# Fitting a nanobody to a T9SS sorting domain protein

Our target was a T9SS type A sorting domain-containing protein from a Chitinophagaceae bacterium, or possibly just one domain of it. The site lay mostly along its beta strands and neighbouring loops, a surface that mixed hydrophobic side chains, charged groups and exposed backbone.

Here is the target: MFGDAVLWQVYPNPSPGKFNLIYQLNSGEKLIASLYDAKGSLVKEYRISANGFLQKLNIDVSANNYASGMYLLKVNAAGNQQSFKMYKQ

And here is the starting nanobody: QVQLVESGGGLVQAGGSLRLACIASGRTFGIYLMAWFRQAPGKEREFVAAILLSSGVTYYGESVKGRFTISRDNAKNTVYLQMNRLKPEDTAVYFCAADDENTETEGGGDIKYFWGQGTQVTVSS

The two are predicted to dock like this:
């Protein structure tokens, strides 16, 4: 089990608009990832139920209607919170 | 398509050490995560270790934590698994695996790995 140490990572960063969040949580644990643009507006939200294995969340803001620049990904799971700055090229 | 070739397997006495290597070739663009899995006879394939190639952040299975170390040499497109204090229970075919981002769709889920051929590790008591 990896649930007592949070090793979340976002990659690649920077990227043209496709990012991954790698995670591992106990089976049945929920992960909520909320993506905000540079103005602080919520642009996407992901809700995942973990299966206990190393998994990833594919995040896609490559479409032209998503501006280049900074995004903030707020991740909540298993009582842990972490934020990541993601840079779209 | 990426190709993964493992080497370094063999027969070793309990308490010994062995170093596996996995060389990635072909299309390596879009490969950010590489991993080792193992499969013993009659058992399901088990996660051993993974590494993010850009940052070097590592992940380990509980049964190998503290004994095995994954590392990378990006210039050689190679990942290594250093296996110390080997036990008979570590006997398995060890597979290199890579996560190729070029075909992934948005959302959460299992990592779809490309697999190497495997290399046999046998630990005798």
């Amino acid at each position: 089990m990896f649930g007592d140490a949070v090793l979340w990572q976002v990659y690649p960063n920077p990227s043209p608009g496709k990012f991954n969040l790698i995670y591992q949580l106990n089976s049945g644990e929920k992960l909520i990832a909320s993506l905000y643009d540079a103005k602080g507006s919520l642009v996407k939200e992901y809700r995942i139920s973990a299966n206990g294995f190393l998994q990833k969340l594919n995040i896609d803001v490559s479409a032209n209607n998503y501006a280049s620049g900074m995004y903030l990904l707020k991740v909540n799971a298993a009582g842990n919170q972490q934020s990541f700055k993601m840079y779209k090229q | 398509q990426v190709q993964l070739v493992e080497s370094g397997g063999g027969l070793v006495q309990a308490g010994g050490s062995l170093r596996l290597a996995c060389i990635a070739s072909g299309r390596t663009f879009g490969i950010y995560l590489m991993a080792w899995f193992r499969q013993a006879p009659g058992k399901e394939r088990e996660f051993v270790a993974a590494i993010l190639l850009s940052s070097g952040v590592t992940y380990y299975g509980e049964s190998v934590k503290g004994r095995f170390t994954i590392s990378r040499d990006n210039a050689k497109n190679t990942v290594y698994l250093q296996m110390n204090r080997l036990k008979p229970e570590d006997t398995a075919v060890y597979f290199c695996a890579a996560d190729d981002e070029n075909t992934e769709t948005e959302g959460g889920g299992d990592i779809k790995y490309f697999w190497g051929q495997g290399t046999q590790v046998t630990v005798s008591s």

Residues are numbered sequentially along each chain, without an antibody numbering scheme. However plausible they look, all the structures and binding effects here were computed, and none was measured.

At the outset, the nanobody's first two binding loops, CDR1 and CDR2, lay over the target's Leu7, Gln9, Tyr11 and Ile22, while the long CDR3 ran past the target's Lys56 and Asn58. Every swap was made in the nanobody, and we will compare each mutant with the best design up to that point, the parent.

## 1. p.Ser55Tyr, p.Asp99Glu and p.Lys112Gly

We begin with swaps in two loops. In CDR2, Ser55 only grazed the target's Gln9. In CDR3, Asp99 formed a salt bridge with the target's Lys56, and Lys112 had no lasting contact.

This mutant was more likely to bind, by the model, and became the parent. Tyr55 lay against the target's Gln9 and Tyr11 and hydrogen-bonded to its Asn13 backbone. Glu99 kept the salt bridge and, probably thanks to its extra methylene, also hydrogen-bonded to the target's Tyr11. Gly112 stayed out of contact. No single swap could take the credit.

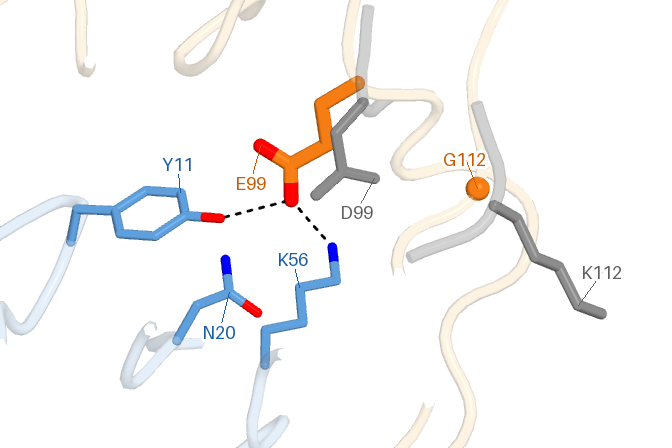
The swaps p.Asp99Glu and p.Lys112Gly, with old side chains in gray, new in orange, and the target's Tyr11, Asn20 and Lys56 in blue. Throughout, dashed lines are the polar contacts of just the one model drawn; the text counts only contacts that most of the models share.

## 2. p.Tyr59Ile, p.Glu101Ile and p.Gly107His

Tyr59, in CDR2, rested on the target's Leu7, Ile22 and Leu54 and hydrogen-bonded to its Leu7 backbone. In CDR3, Glu101 engaged the target's Asn20 and Lys56, while Gly107 paired backbone to backbone with its Asn58.

The combination was predicted to be damaging, so the parent stayed. Ile59 missed the target's Ile22, and none of the new residues kept its predecessor's hydrogen bond. Losing those polar links plausibly explained the decline.

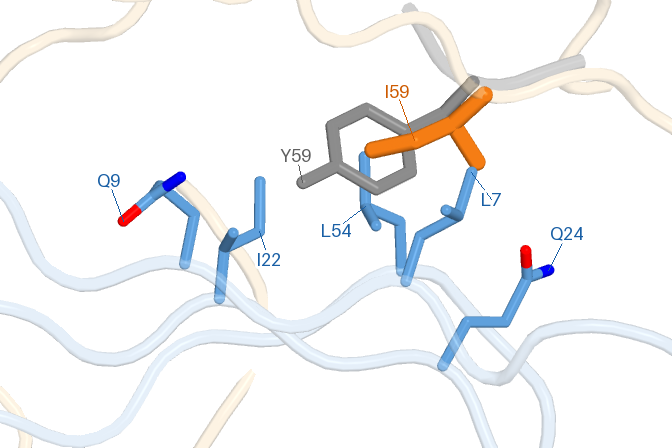
The swap p.Tyr59Ile among the target's Leu7, Ile22 and Leu54.

## 3. p.Tyr55His

Now back to CDR2, where Tyr55 covered the target's Gln9 and Tyr11 and bonded to its Asn13 backbone.

Histidine was predicted to be tolerated, with no real gain, and was not kept. It merely brushed the target's Gln9 and Val10, while the nanobody's Val57 picked up contact with that glutamine. The tyrosine's contacts therefore seemed replaceable.

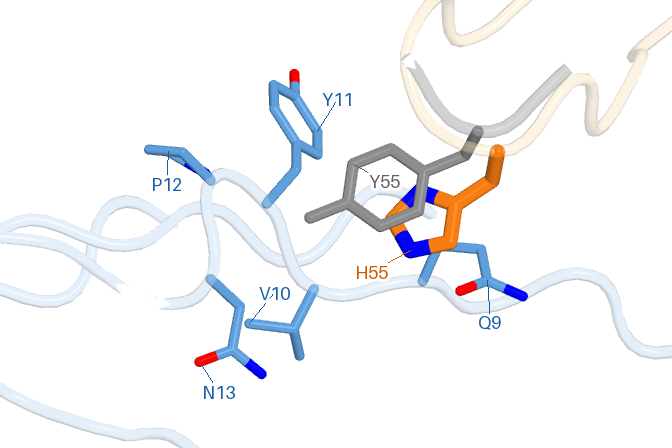
The swap p.Tyr55His beside the target's stretch from Gln9 to Asn13.

## 4. p.Gly109Trp

Gly109, in CDR3, shared a backbone hydrogen bond with the target's Lys56.

By the model, the mutant was far less likely to bind, and it was dropped. It could not be placed reliably on the target. Backbone pairing brings two chains close together, so there may have been no room for an indole ring.

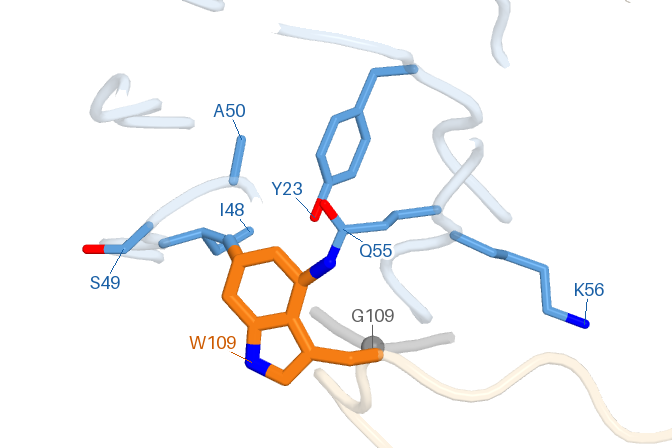
The swap p.Gly109Trp near the target's Tyr23, Ile48, Gln55 and Lys56.

## 5. p.Tyr32Ala and p.Thr105Ser

In CDR1, Tyr32 leaned on the target's Tyr11 and Pro12. Thr105, in CDR3, hardly reached the target's Asn58.

This pair was predicted to be damaging and was set aside. Ala32 still met the target's Tyr11 but lost its Pro12, while Ser105 behaved much as threonine had. Aromatic rings sit well against proline, which made that lost contact the likelier cause, though it was not isolated.

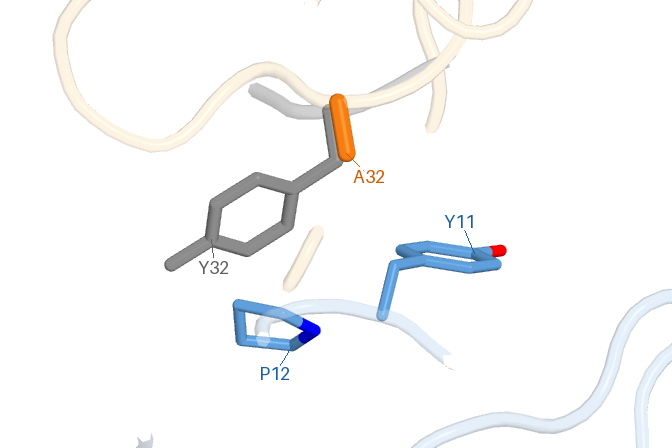
The swap p.Tyr32Ala with the target's Tyr11 and Pro12.

## 6. p.Ala50Ser and p.Leu52Phe

Both swaps fell in CDR2, where Ala50 skimmed the target's Leu54 and Leu52 nestled against its Gln9 and Tyr11.

Together they were predicted to be severely damaging, and neither was kept. No dependable binding arrangement emerged. Perhaps the rigid phenyl ring overfilled the leucine's space, but there were no contacts to confirm that.

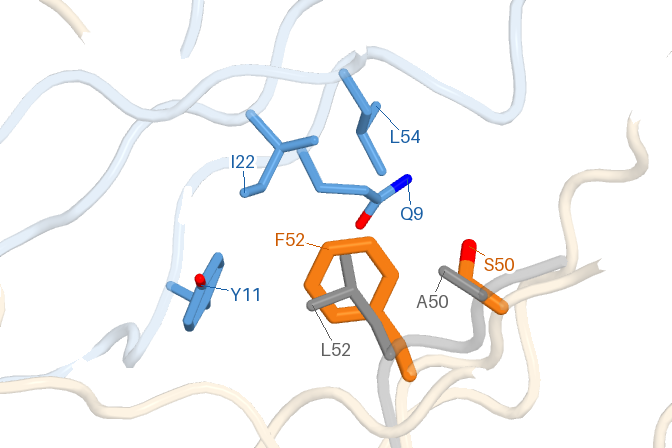
The swaps p.Leu52Phe and p.Ala50Ser with the target's Gln9, Tyr11, Ile22 and Leu54.

## 7. p.Tyr59Met, p.Glu101Leu and p.Gly107Leu

Recall these positions: Tyr59 spanned the target's Leu7, Ile22 and Leu54, Glu101 met its Asn20 and Lys56, and Gly107 paired with its Asn58 backbone.

The model made this mutant much less likely to bind, and the parent stood. Met59 touched the target's Gln24 and Leu54, and both new leucines made only glancing contact. The nanobody's Glu106 also lost its bond to the target's Tyr46 and sat near the like-charged Asp60 of the target. Hydrophobic bulk apparently did not repay the lost hydrogen bonds.

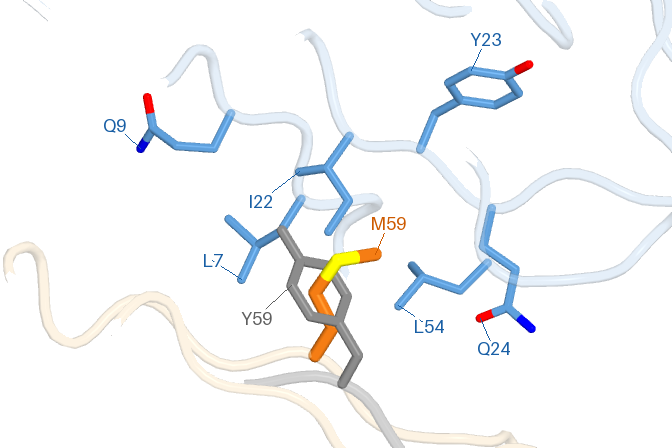
The swap p.Tyr59Met near the target's Leu7, Ile22, Gln24 and Leu54.

## 8. p.Glu99Ile

Consider Glu99 on its own. From CDR3, it hydrogen-bonded to the target's Tyr11 and formed a salt bridge with its Lys56.

Isoleucine was predicted to be highly damaging and was discarded. The model found no convincing complex. Since isoleucine can make neither interaction, the carboxylate looked like an anchor of the interface.

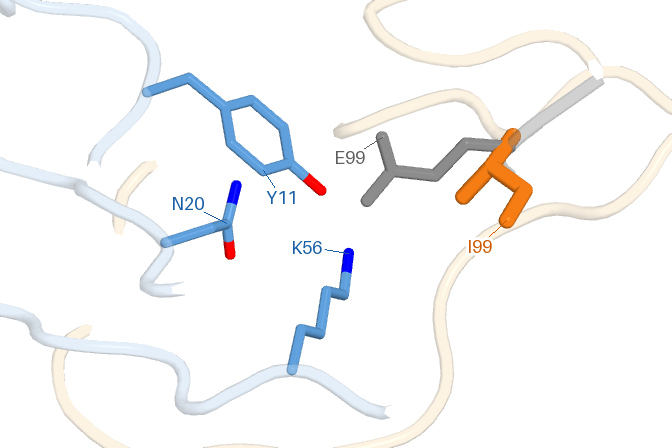
The p.Glu99Ile mutant laid onto the parent's pose, with the target's Tyr11, Asn20 and Lys56.

## 9. p.Thr58Ala

Thr58, in CDR2, made only faint contact with the target's Leu7.

The swap was predicted to be advantageous, giving us a new parent. Ala58 was just as peripheral, but the nanobody's Tyr55 moved its hydrogen bond from the target's Asn13 backbone to that of Val10. The loop may have settled differently, though the contacts did not really explain the gain.

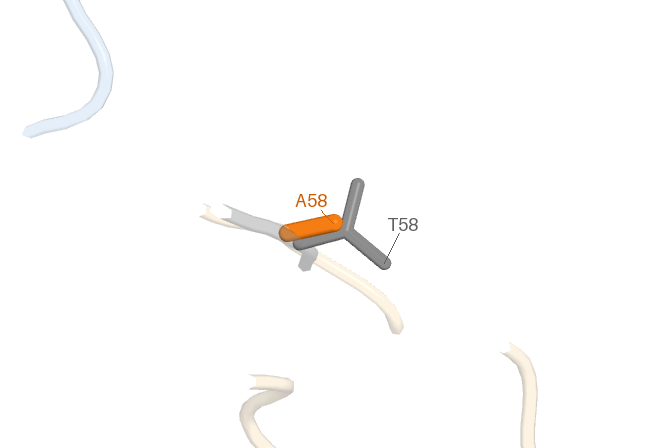
The swap p.Thr58Ala, with no target residue close enough to draw.

## 10. p.Tyr59Met

Here Tyr59 changed alone. It had covered the target's Leu7, Ile22 and Leu54 and bonded to the Leu7 backbone.

Binding became far less likely, by the model, and tyrosine stayed. Met59 retained only the target's Ile22. A flexible thioether probably could not replace a broad ring tipped with a hydrogen-bonding hydroxyl.

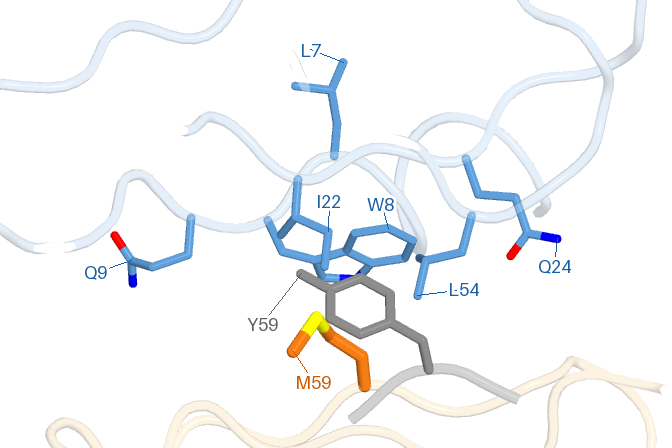
The swap p.Tyr59Met with the target's Leu7, Trp8, Ile22 and Leu54.

## 11. p.Glu99Asp, p.Asp110Gly and p.Tyr113Phe

These swaps all lay in CDR3. Glu99 linked the target's Tyr11 and Lys56, Asp110 hydrogen-bonded to its Asn51, and Tyr113 just grazed its Leu54.

The set was predicted to be very damaging and went no further. No trustworthy placement was found. Shortening the acid at position 99 may have contributed, but the starting design had formed an interface with aspartate there, so the loss of Asp110 was also a suspect.

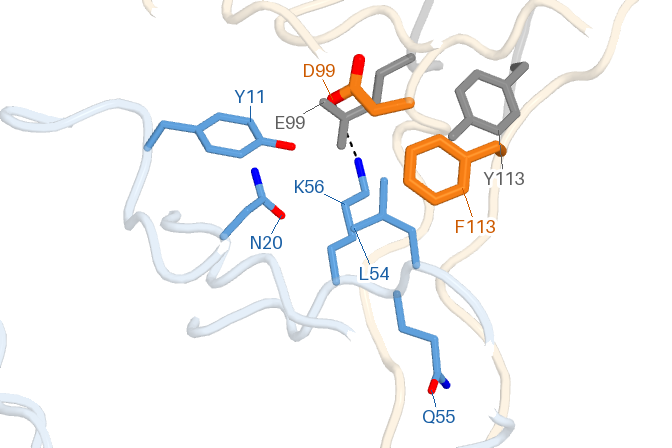
The swaps p.Glu99Asp and p.Tyr113Phe with the target's Tyr11, Leu54 and Lys56.

## 12. p.Tyr59Gln and p.Gly109Ala

Tyr59 occupied the hydrophobic patch around the target's Ile22, and Gly109 paired with the target's Lys56 backbone.

This mutant was less likely to bind, by the model, and was passed over. Gln59 touched the target's Ala5 and Leu7 and bonded to its Gln24, leaving its Ile22 and Leu54 behind. Ala109 preserved the backbone bond, so the missing ring seemed the more probable cost.

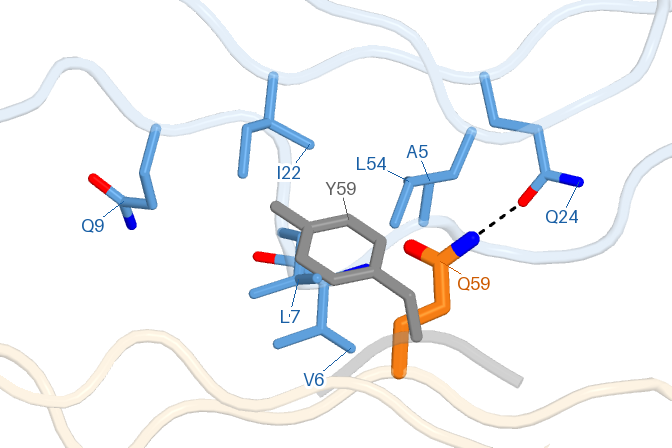
The swap p.Tyr59Gln among the target's Ala5, Leu7, Ile22, Gln24 and Leu54.

## 13. p.Tyr55Gly, p.Tyr59Met and p.Asp110Gly

In this parent, Tyr55 contacted the target's Gln9, Val10 and Tyr11, Tyr59 covered its Leu7, Ile22 and Leu54, and Asp110 bonded to its Asn51.

The predicted damage was large, and the parent remained. Neither glycine held a steady contact, and Met59 lost both the target's Leu54 and the backbone bond. Methionine had been costly by itself, so we could not tell what the glycines added.

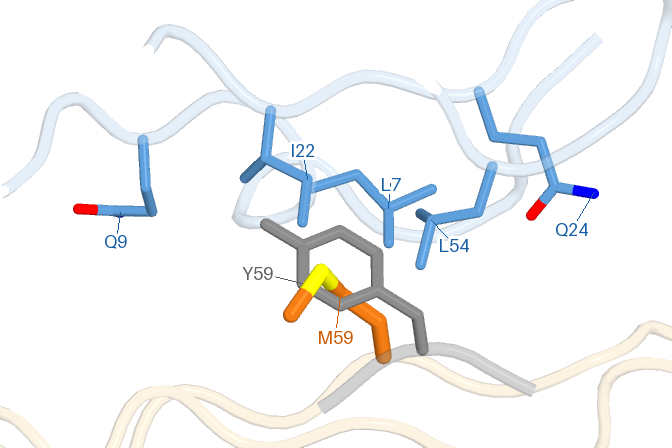
The swap p.Tyr59Met beside the target's Leu7, Gln9, Ile22 and Leu54.

## 14. p.Tyr113Gly

Tyr113 sat near the end of CDR3, scarcely touching the target's Leu54.

With glycine there, the nanobody was far less likely to bind, by the model, and the swap was rejected. Gly113 made no lasting contact, but so small a contact loss did not explain the result. The ring may have braced CDR3, whereas glycine would have loosened it.

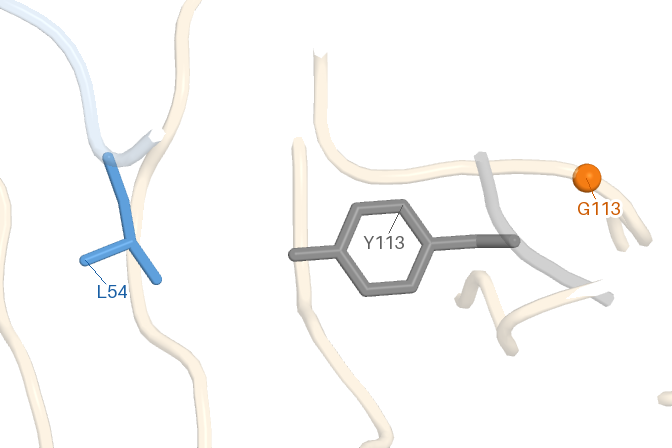
The swap p.Tyr113Gly and the target's Leu54.

## 15. p.Val57Ile and p.Glu104Asp

Val57, in CDR2, rested on the target's Leu7. Glu104, in CDR3, formed a salt bridge with the target's Lys56.

This pair was predicted to be advantageous, and the mutant became the parent. Ile57 reached the target's Gln9 as well as Leu7. Asp104 kept the salt bridge and hydrogen-bonded to the target's Asn58, while the nanobody's Glu101 regained its bond to the target's Asn20. Fuller packing, a better-placed acid, or both could have been responsible.

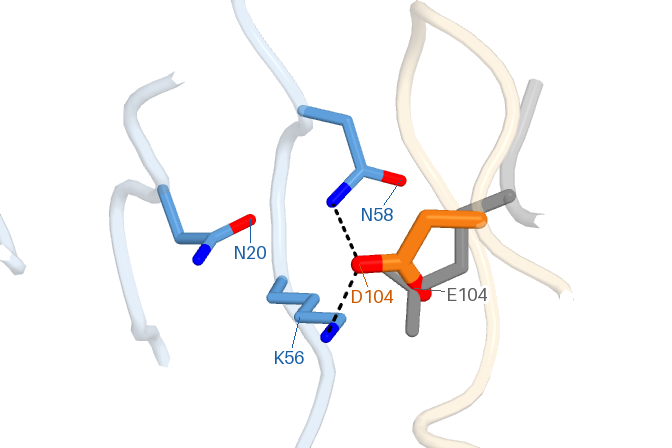
The swap p.Glu104Asp with the target's Asn20, Lys56 and Asn58.

## 16. p.Ile111Val

Ile111, in CDR3, lay along the target's Leu54, Gln55 and Lys56.

Valine left the nanobody less likely to bind, by the model, and was not adopted. It touched the same residues, but the loop's contacts shifted: Thr105 gained bonds to the target's backbone, while Glu101 and Asp104 lost polar links. The smaller side chain may have let CDR3 settle less favorably.

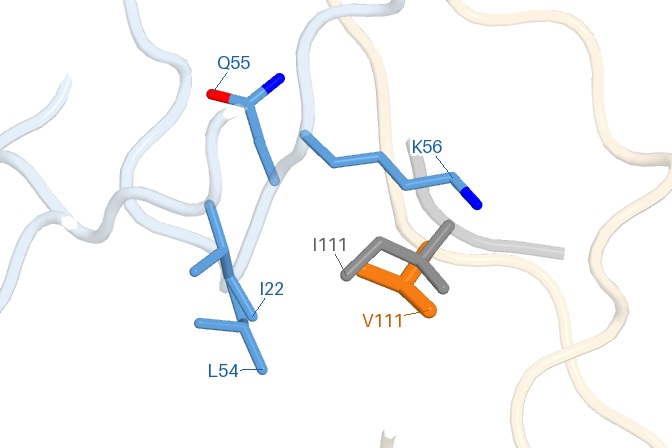
The swap p.Ile111Val near the target's Ile22, Leu54, Gln55 and Lys56.

## 17. p.Tyr55Ser, p.Glu99Trp and p.Glu106Phe

Tyr55 met the target's Gln9 and Val10, and Glu99 its Tyr11 and Lys56. Further along CDR3, Glu106 formed a salt bridge with the target's Lys44 and hydrogen-bonded to its Tyr46 and Asp60 backbone.

These swaps were predicted to be strongly damaging, and none was retained. The complex could not be modelled with confidence. Replacing lysine-facing acids with bulky aromatics was a plausible cause, although the blame could not be divided.

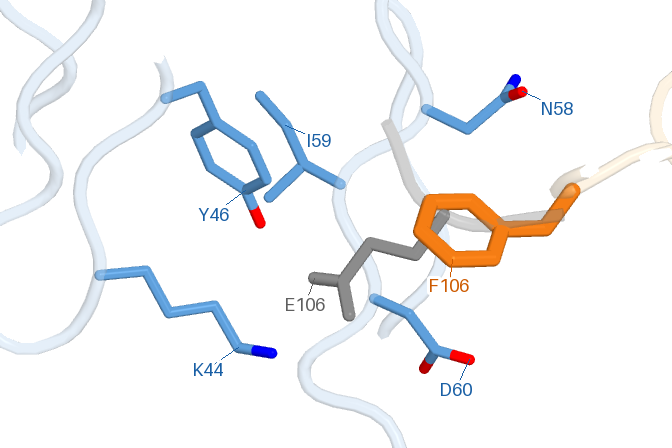
The swap p.Glu106Phe, with the mutant laid onto the parent's pose, near the target's Lys44, Tyr46 and Asp60.

## 18. p.Tyr113Phe

We return to Tyr113 and its slight contact with the target's Leu54.

By the model, this mutant was about as likely to bind as the parent, which stayed in place. Phe113 had no steady contact with the target. Set beside the glycine result, this suggested that the ring mattered, probably within the nanobody, and that the hydroxyl was dispensable.

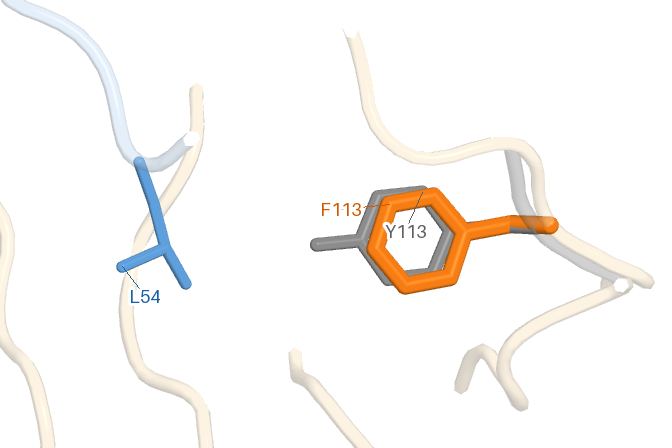
The swap p.Tyr113Phe and the target's Leu54.

## 19. p.Tyr32Arg and p.Ile111Phe

Tyr32 lay against the target's Tyr11 and Pro12, and Ile111 against its Leu54, Gln55 and Lys56.

The pair was predicted to be tolerated but did not displace the parent. Arg32 kept the tyrosine's partners, though it brought positive charge near the target's Lys56. Phe111 additionally reached the target's Ile22, which the nanobody's Leu33 let go. CDR3 gained bonds to the target's Asn58 and lost the link to its Asn20. Gains and losses may have cancelled.

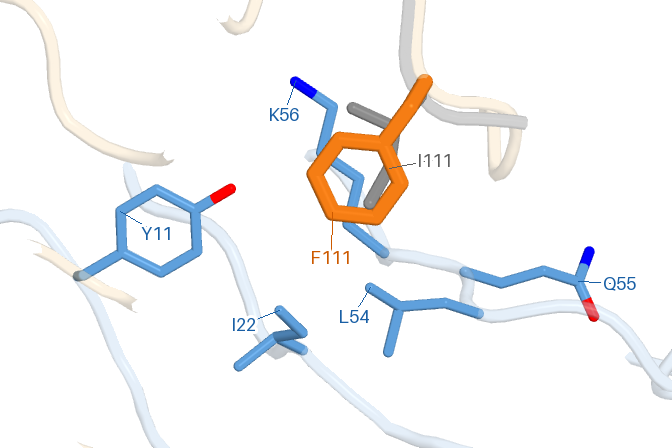
The swap p.Ile111Phe among the target's Tyr11, Ile22, Leu54, Gln55 and Lys56.

## What the target wanted

The best design overall was mutant 15, which carried p.Ser55Tyr, p.Val57Ile, p.Thr58Ala, p.Asp99Glu, p.Glu104Asp and p.Lys112Gly. By the model, it was far more likely to bind than the starting nanobody, and its interface was predicted with confidence.

Here is its sequence: QVQLVESGGGLVQAGGSLRLACIASGRTFGIYLMAWFRQAPGKEREFVAAILLSYGIAYYGESVKGRFTISRDNAKNTVYLQMNRLKPEDTAVYFCAAEDENTDTEGGGDIGYFWGQGTQVTVSS

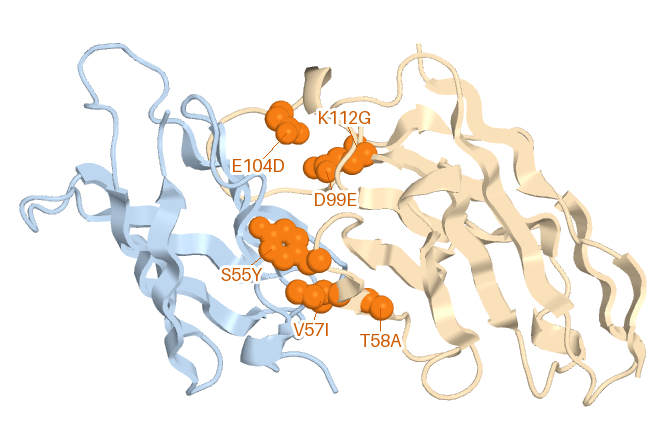
The whole final complex, with the target in pale blue, the nanobody in pale orange, and side chains that differ from the start as orange spheres.

So what should you take away? The predictions favored two anchors on the nanobody. Tyr59 spread its ring over the target's Leu7, Ile22 and Leu54 while bonding to the backbone, and Glu99 had the charge and reach to join the target's Tyr11 and Lys56. Around them, the favored design presented the acids Glu101, Asp104 and Glu106 to the target's Asn20, Lys56 and Lys44, although those positions were only changed alongside others.

The predictions also favored small residues at nanobody positions 107 and 109, where CDR3 paired with the target's backbone, a hydrophobic side chain larger than valine at 111, and an aromatic ring at 113. Alanine was preferred to threonine at 58, for unclear reasons. Leu52 and Ile57 supplied aliphatic packing, position 55 accepted histidine, and position 32 seemed to need a side chain long enough to reach the target's Pro12.

What they disfavored was trading the CDR3 acids for hydrophobic residues, crowding the paired backbone, and removing the ring from nanobody position 59 or 113, even though the latter hardly met the target at all.